Engineer: How does a small binder grip a site that mixes oily helical side chains with strands offering backbone hydrogen bonds and positive charges? The target is a secreted protein, possibly just one domain of it.

Its sequence: MNLVDLVLTVCTLANPTSCRTEHLYFESHGSLVQCMMLAPAEIAKWSESHPALKIVRWKCVFPVRDREI

The starting 87-residue minibinder: NKKKLYKKLIKLMLKIYKEILKELGIEVEYEDEEYDDDIEIDDNEAEQMLKVIEFFIKRLPNYKENKELQKLVSEFKRFFKKFKKAQ

Folding the sequences together gives this model.
């Protein structure tokens, strides 16, 4: 199983310039498409759980697992 | 051909998601959501995309007032039909 990373940039509502990166990991069969299909629902759930924060950016990426030696 | 069709479907889906999230009070501020040209989808994945879009628009209270979202959904459905025929 491959992991896919839904990367969220979130900022506080009280201080919109105070932002951080959040990662939501999903098991996938090696496709970013599954992450993109799940993203709106996961973003909505995350936002509902964090009413003091807003999501300003999202992107599905493959995570960086290992550095090539 | 089919590769151009699923690239359009992905671009339309991302635009639709931006409007859906906006209706949910989540305003995305970045303008560039470029994904690699190597993303491929099959018929099942395209059907799932449509199902996700339809799930959200049924639950959006202001869908009837969002003309941009309605236009994007119509465009997605048009290209979805072409994608299914192209095999």
């Amino acid at each position: 199983m491959n992991l896919v990373d839904l990367v969220l940039t979130v900022c506080t509502l009280a201080n919109p310039t105070s932002c951080r990166t959040e990662h939501l990991y999903f098991e996938s069969h090696g496709s970013l498409v599954q992450c993109m299909m799940l993203a709106p629902a996961e973003i909505a759930k995350w936002s509902e759980s964090h009413p003091a924060l807003k999501i300003v950016r999202w992107k599905c990426v493959f995570p960086v697992r290992d550095r090539e030696i | 051909n089919k590769k151009k069709l699923y690239k359009k479907l992905i671009k339309l889906m991302l635009k639709i998601y931006k409007e859906i999230l906006k209706e949910l009070g989540i305003e995305v501020e970045y303008e560039d959501e470029e994904y690699d040209d190597d993303i491929e989808i099959d018929d099942n994945e395209a059907e799932q995309m449509l199902k996700v879009i339809e799930f959200f628009i049924k639950r959006l209270p202001n869908y009837k007032e969002n003309k941009e979202l309605q236009k994007l959904v119509s465009e997605f459905k048009r290209f979805f039909k072409k994608f299914k025929k192209a095999q």

Analyst: All structures and outcomes here are computed predictions, with nothing measured experimentally. Every substitution is in the binder, and each mutant is compared with the baseline, the best design so far.

Engineer: What happens with Leu14→Met, Ile41→Leu and Glu45→Lys? Leu14, in the first helix, rests on target Trp58, while loop residue Ile41 and second-helix Glu45 meet target Val33.

Analyst: The mutant ranks lower, so the starting design stays. No reliable bound arrangement emerges, leaving no contacts to show which substitution is responsible.

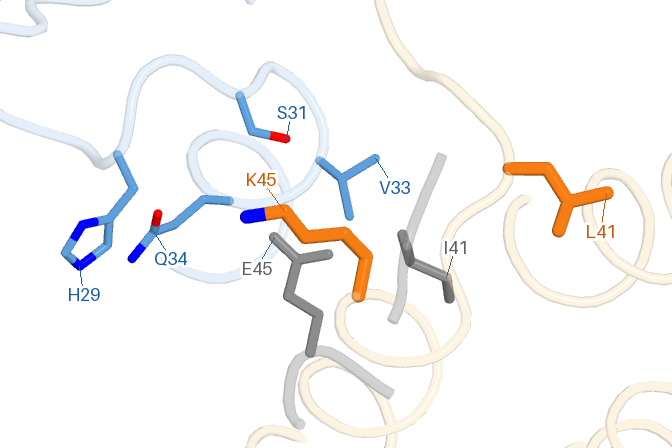
Glu45→Lys and Ile41→Leu near target Ser31, Val33 and Gln34, with old side chains gray, new ones orange and target residues blue. Each close-up shows one of several predicted models, with close polar atoms joined by dashes; a bond that most other predictions lack is treated as absent in the text.

Engineer: How about Ile26→Val and Glu29→Leu, in the loop? Ile26 covers target Ile43, Ala44 and Ser47, and Glu29 pairs its backbone with target Val56.

Analyst: The rank is about the same, and neither is kept. The shorter Val26 only grazes target Ile43 and Ser47. Leu29 retains the backbone hydrogen bond and leans on target Val56, whose backbone binder Tyr30 now also bonds. Gains and losses may cancel.

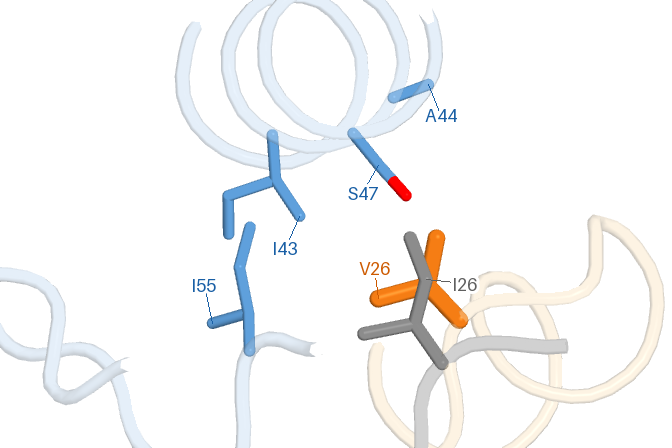
Ile26→Val beside target Ile43, Ala44, Ser47 and Ile55.

Engineer: And Leu24→Arg, Tyr30→Pro and Phe56→His? First-helix Leu24 has no lasting contact, loop Tyr30 touches target Trp58, and second-helix Phe56 lies against target Pro40 and Ala41.

Analyst: This ranks level with the baseline, which stands. Arg24 stays free of the target, Pro30 still meets target Trp58, and His56 merely brushes target Pro40. Binder Tyr17 trades its hydrogen bond to target Met36 for contact with target Met37, perhaps compensating.

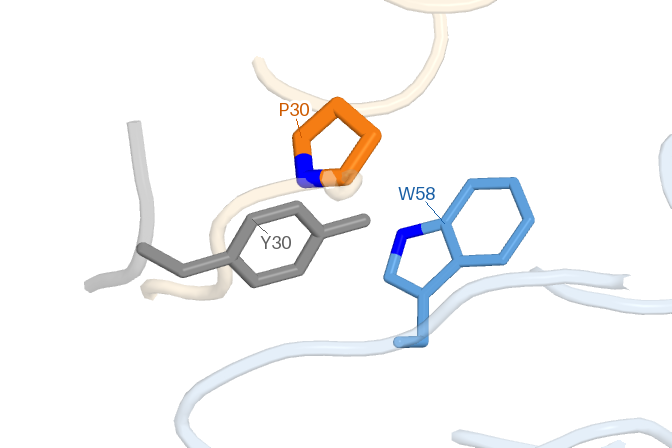
Tyr30→Pro at target Trp58, with the old binder overlaid on the new pose.

Engineer: What of Tyr17→Phe, Leu21→Ile and Ile39→Thr? In the first helix, Tyr17 bonds to the target's Met36 backbone and touches its Met36, Pro40 and Trp58, while Leu21 meets its Pro40 and Ile43. Loop Ile39 contacts target Leu32 and Met36.

Analyst: The ranking hardly moves, so none carries forward. Phe17 sits on target Met36, Met37 and Pro40, Ile21 keeps both partners, and Thr39 disengages. Opposing effects could be hidden here.

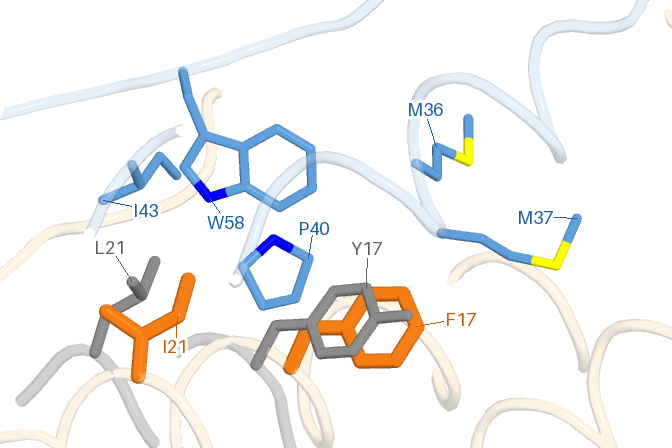
Tyr17→Phe and Leu21→Ile among target Met36, Met37, Pro40, Ile43 and Trp58.

Engineer: Take Tyr17→Val, Ile26→Tyr and Phe56→Leu. On the target, Tyr17 touches Met36, Pro40 and Trp58; Ile26 touches Ile43, Ala44 and Ser47; and Phe56 touches Pro40 and Ala41.

Analyst: It roughly ties, leaving the baseline in place. Val17 reaches target Pro40 and Trp58, Tyr26 preserves the old contacts, and Leu56 skims target Pro40. Binder Glu45 leaves target Val33. The contacts don't explain why these losses are tolerated.

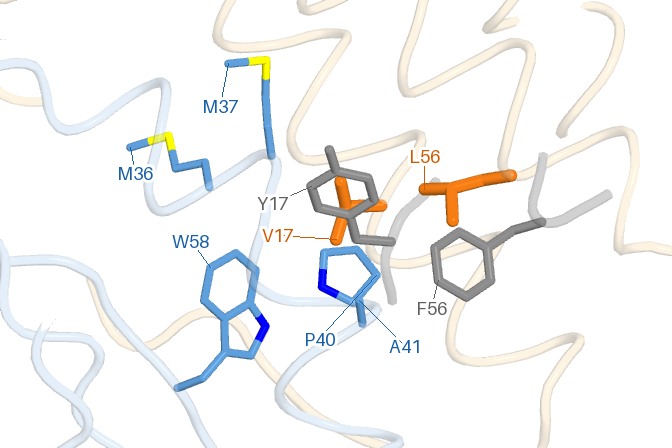
Tyr17→Val and Phe56→Leu around target Met36, Pro40, Ala41 and Trp58.

Engineer: What about Asp36→Glu, Ile41→Pro and Val52→Thr? Loop Asp36 has no stable partner, Ile41 touches target Val33, and second-helix Val52 rests on target Met37.

Analyst: This mutant ranks higher and becomes the baseline. Neither Glu36 nor Pro41 holds the target, and Thr52 only grazes target Met37. Binder Glu31 gains a salt bridge to target Lys59, while binder Tyr17 gains target Met37 but loses target Trp58 and its bond to target Met36. Proline may stiffen the loop favorably, though no substitution can be credited alone.

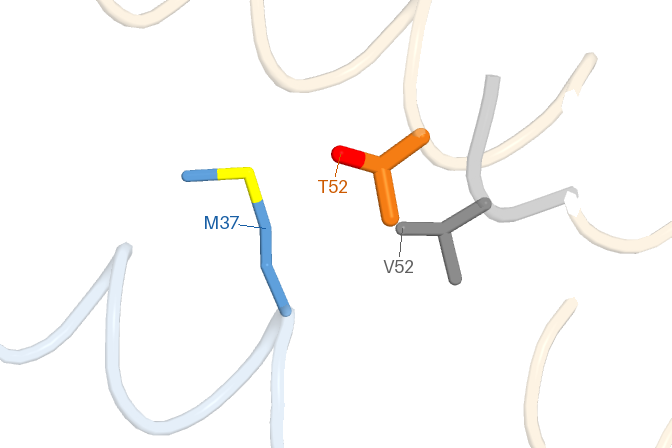
Val52→Thr next to target Met37.

Engineer: And Glu33→Ser with Asp38→Tyr, both in the loop? Glu33 brushes target Lys59 and Val61, and Asp38 makes no persistent contact.

Analyst: The pair ranks higher, and both carry forward. Ser33 lightly touches target Lys59, Cys60 and Val61, while Tyr38 settles against target Leu32 and Phe62. An aromatic ring covering that hydrophobic patch is a plausible reason, but the serine may contribute too.

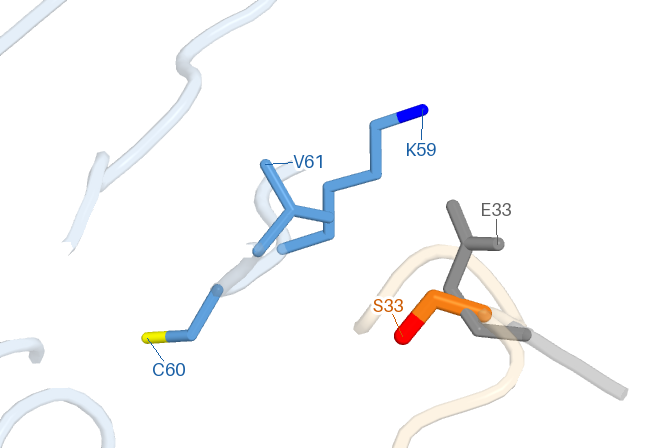
Glu33→Ser alongside target Lys59, Cys60 and Val61.

Engineer: How do Leu21→Phe and Ile39→Pro fare? Leu21 sits against target Pro40 and Ile43, and Ile39 now just skims target Val33.

Analyst: They rank far lower and are dropped. The binder shifts, with Phe21 on target Pro40 and Trp58, and Pro39 on target Val33. Binder Leu14 loses target Trp58, and binder Ile26 loses target Ala44, despite new contacts elsewhere. The ring may be too bulky for leucine's place, or proline may distort the loop.

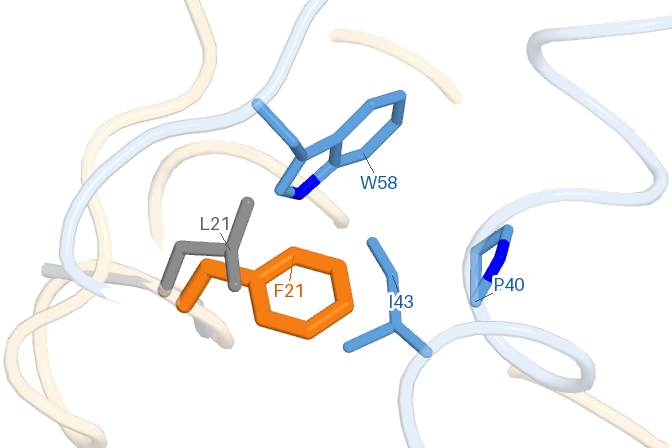
Leu21→Phe near target Pro40, Ile43 and Trp58, with the old binder overlaid on the new pose.

Engineer: What does Tyr17→Phe do alone? In this baseline, Tyr17 contacts target Met37 and Pro40.

Analyst: It ranks higher, giving a new baseline. Phe17 keeps both contacts, and binder Met13 gains target Met37. The tyrosine no longer has its hydrogen bond to the target, so removing the hydroxyl probably avoids burying an unpaired polar group. The earlier tie involving Phe17 differs in sacrificing that bond and carrying other substitutions.

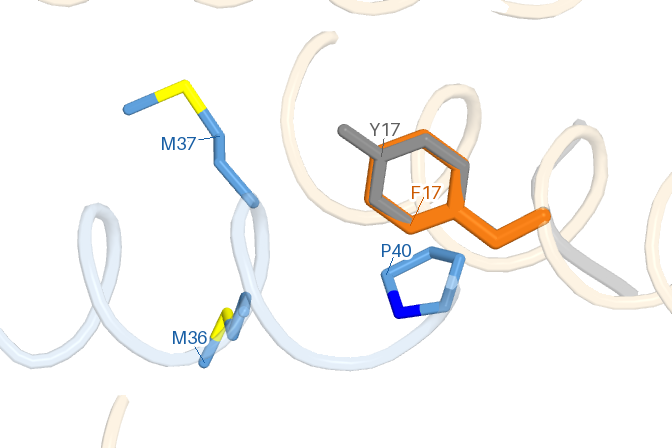
Tyr17→Phe facing target Met36, Met37 and Pro40.

Engineer: Consider Ile26→Leu and Tyr35→Trp. Ile26 touches target Ile43 and Ala44, and loop Tyr35 lies on target Met36.

Analyst: No real change in rank follows, and neither is adopted. Leu26 holds only target Ala44. Trp35 stays on target Met36, joined by binder Ile10, so the larger ring seems to do much the same job.

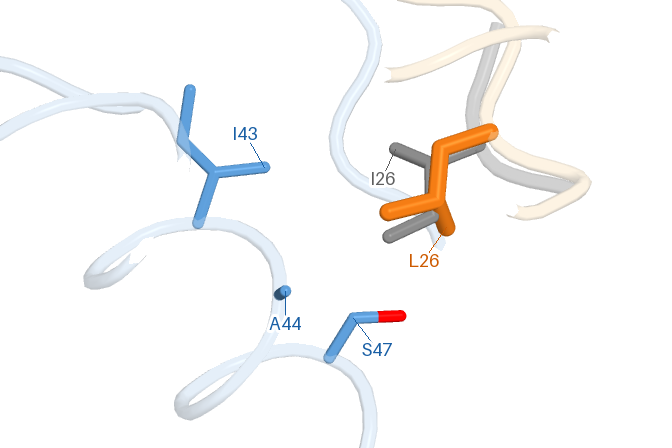
Ile26→Leu by target Ile43, Ala44 and Ser47.

Engineer: What about Glu31→Gln, Glu45→Asp and Phe56→Val? Loop Glu31 pairs backbones with target Trp58 and forms the salt bridge to target Lys59. Glu45 hydrogen-bonds to target Ser31 and touches target Val33, and Phe56 covers target Pro40.

Analyst: The mutant ranks lower, so the baseline holds. Neutral Gln31 keeps the backbone bond and still touches target Lys59, but without the salt bridge. Asp45 retains its contacts and adds a bond to target Gln34, while Val56 loses touch. Binder Met13 and Thr52 also come off target Met36 and Met37, respectively. Lost charge pairing and thinner hydrophobic cover are both plausible causes.

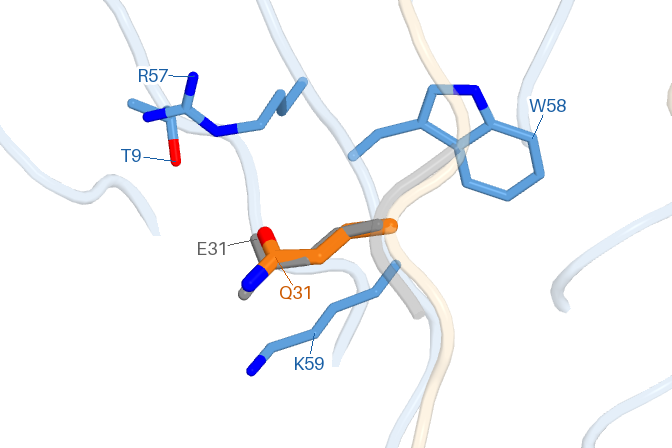
Glu31→Gln with target Thr9, Arg57, Trp58 and Lys59.

Engineer: And Glu27→Asp? This loop glutamate only grazes target Lys54, Ile55 and Val56.

Analyst: It ranks about equal and isn't kept. Asp27 grazes the same residues with the same charge, suggesting that length matters little here.

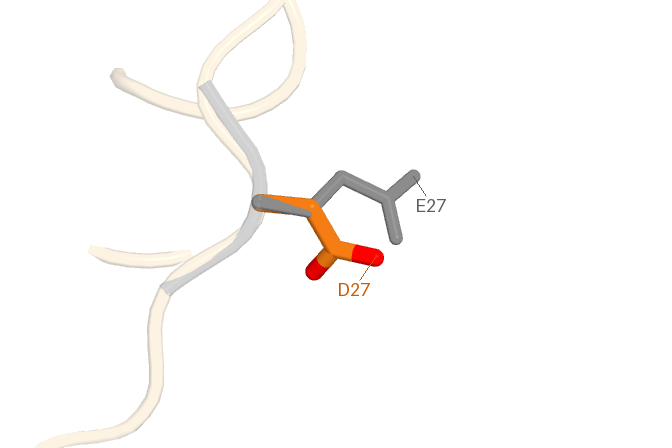
Glu27→Asp, with no target residue near enough to draw.

Engineer: How about Ile26→Phe, where isoleucine meets target Ile43 and Ala44?

Analyst: The rank is essentially unchanged, and isoleucine stays. Phe26 contacts target Ala44 and Ser47, apparently exchanging one bit of helix surface for another.

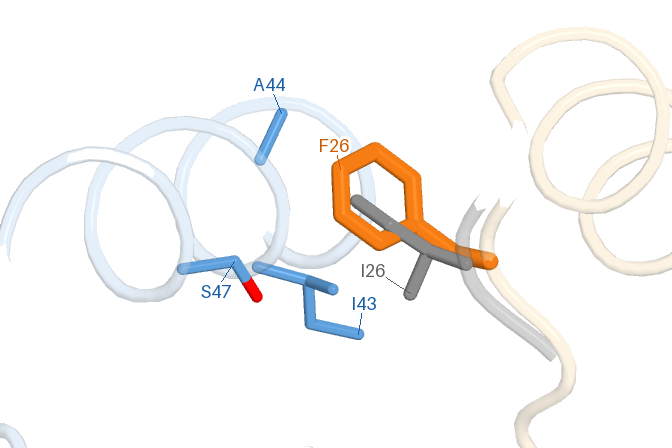
Ile26→Phe against target Ile43, Ala44 and Ser47.

Engineer: Suppose Glu27→Asp comes with Glu29→Gln. Glu27 skims target Lys54 through Val56, and Glu29 makes backbone hydrogen bonds with target Val56 and Trp58.

Analyst: That ties with the baseline, which remains. Asp27 brushes target Ile55 and Val56, and Gln29 keeps the same bonds, presumably because backbone pairing doesn't need the side chain's charge.

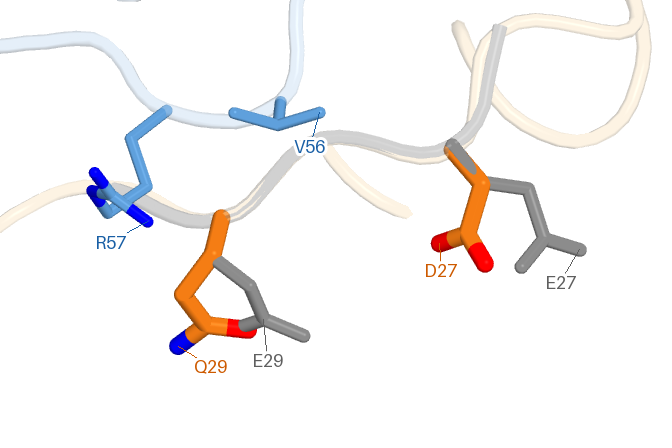
Glu29→Gln and Glu27→Asp along target Val56 and Arg57.

Engineer: What of Phe56→Met, replacing the ring on target Pro40?

Analyst: The two rank alike, so phenylalanine is retained. Met56 also covers target Pro40, though binder Ile26 loses target Ile43. A long, flexible hydrophobic chain seems an adequate stand-in.

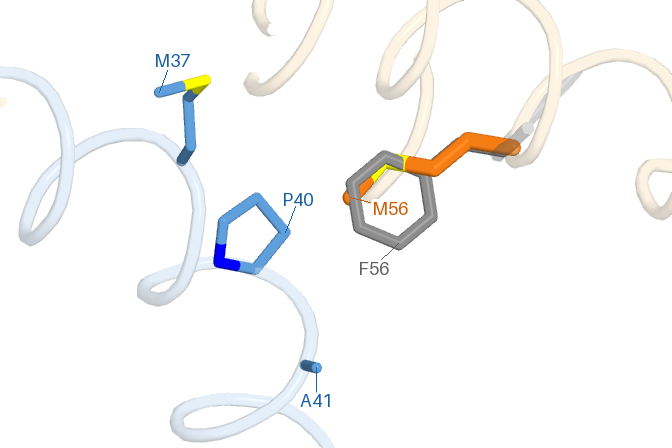
Phe56→Met near target Met37, Pro40 and Ala41.

Engineer: Take Ile10→Ala, Leu21→Ser and Val28→Trp. First-helix Ile10 touches target Val33, Leu21 meets target Pro40 and Ile43, and loop Val28 nestles against target Ile55, Val56 and Trp58.

Analyst: This ranks far lower and is discarded. In a shifted pose, Ala10 scarcely reaches target Val33, Ser21 only grazes target Trp58, and Trp28 lies on target Met36 and Trp58. Binder Met13 loses both target methionines, and binder Leu14 loses target Trp58, although binder Glu27 gains a salt bridge to target Arg57. Shrinking two hydrophobic side chains while enlarging another probably spoils the fit, but their effects can't be separated.

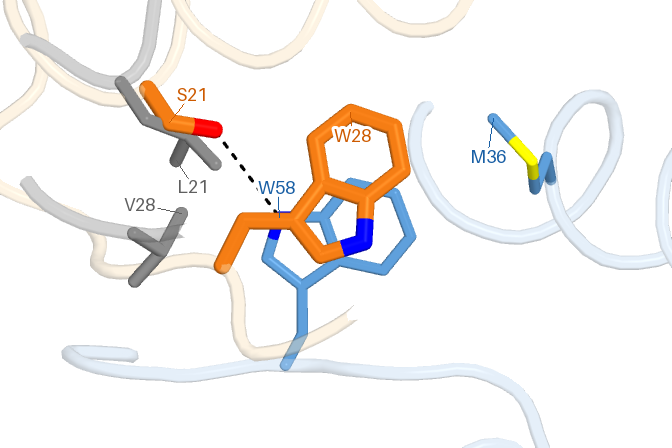
Val28→Trp and Leu21→Ser near target Met36 and Trp58, with the old binder overlaid on the new pose.

Engineer: And Glu27→Asp with Ile39→Val? Glu27 lightly touches target Lys54 through Val56, as Ile39 does target Val33.

Analyst: The ranking holds steady, as does the baseline. Both new residues remain marginal contacts. Binder Ile10 gains target Met36, and binder Tyr30 hydrogen-bonds to the backbone of target Cys60, without evident benefit.

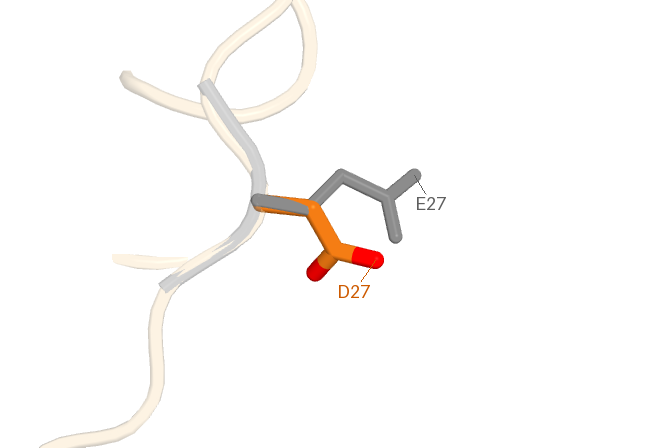
Glu27→Asp, with no target residue within drawing distance.

Engineer: What happens with Ile26→Leu and Glu27→Lys? Ile26 rests on target Ile43 and Ala44, while Glu27 skirts target Lys54 through Val56.

Analyst: They rank on a par with the baseline and aren't adopted. Leu26 keeps only target Ala44, and Lys27 skirts the same stretch. Target Arg57 gains contact with binder Val28 and a salt bridge to binder Glu31. Even charge reversal seems tolerable at position 27.

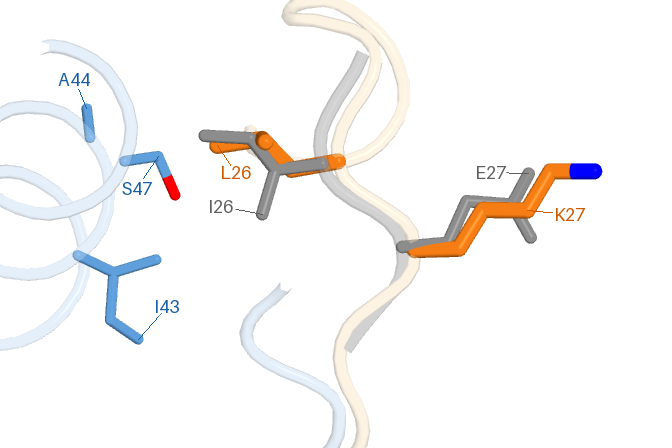
Ile26→Leu and Glu27→Lys beside target Ile43, Ala44 and Ser47.

Engineer: How does Ile39→Val fare alone, given isoleucine's faint contact with target Val33?

Analyst: It ranks about the same and isn't kept. Val39 touches just as faintly. Binder Ile10 again reaches target Met36, and binder Tyr30 bonds to target Cys60, so extra contacts need not raise the rank.

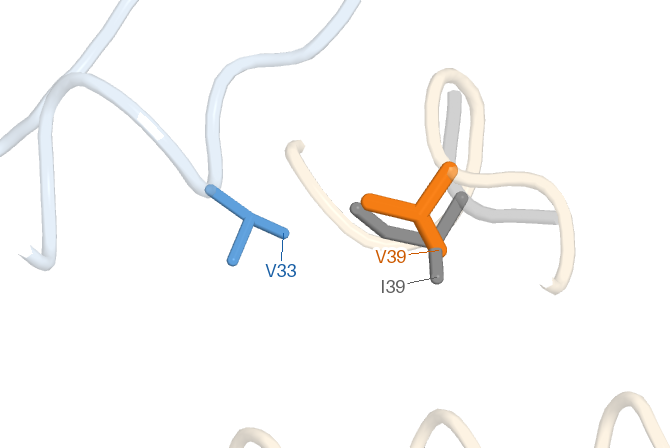
Ile39→Val next to target Val33.

Engineer: Which design is best overall?

Analyst: The one carrying Tyr17→Phe, Glu33→Ser, Asp36→Glu, Asp38→Tyr, Ile41→Pro and Val52→Thr. It ranks far higher than the start, with a confidently predicted interface.

Its sequence: NKKKLYKKLIKLMLKIFKEILKELGIEVEYEDSEYEDYIEPDDNEAEQMLKTIEFFIKRLPNYKENKELQKLVSEFKRFFKKFKKAQ

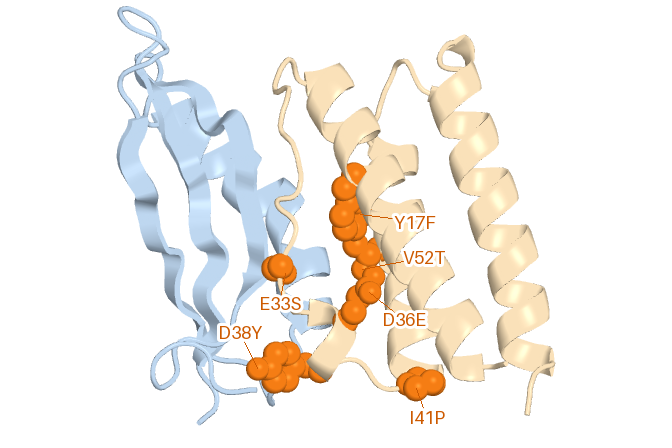
The whole complex, with the target pale blue, the binder pale orange and side chains that differ from the start as orange spheres.

Engineer: So what does this target want from a binder?

Analyst: The predictions favor hydrophobic cover over the target's Val33, Met36, Met37, Pro40, Ile43 and Trp58. The binder's first helix supplies Ile10, Met13, Leu14, Phe17 and Leu21, supported by Met49 and Phe56 from the second. Phenylalanine is preferred at 17 once tyrosine's hydroxyl lacks a target partner, and methionine can serve at 56.

Along the target strand, they favor backbone pairing through binder positions 29 and 31, a compact hydrophobic residue at 28, and an acid at 31 facing target Lys59, with an aromatic at 38 reaching target Phe62. Those side-chain preferences are inferred from combined substitutions. Binder position 26 accepts varied hydrophobic residues, and 27 and 29 need no negative charge.

The combinations to avoid put a ring or a small polar residue at binder position 21, crowd 28 while trimming 10, or remove the charge at 31 while shortening 56. The mutant that reverses the charge at 45 while altering 14 and 41 is disfavored too. Above all, the predictions favor preserving the hydrophobic fit around binder Leu21, since both of the largest drops involve changing it and shifting the pose.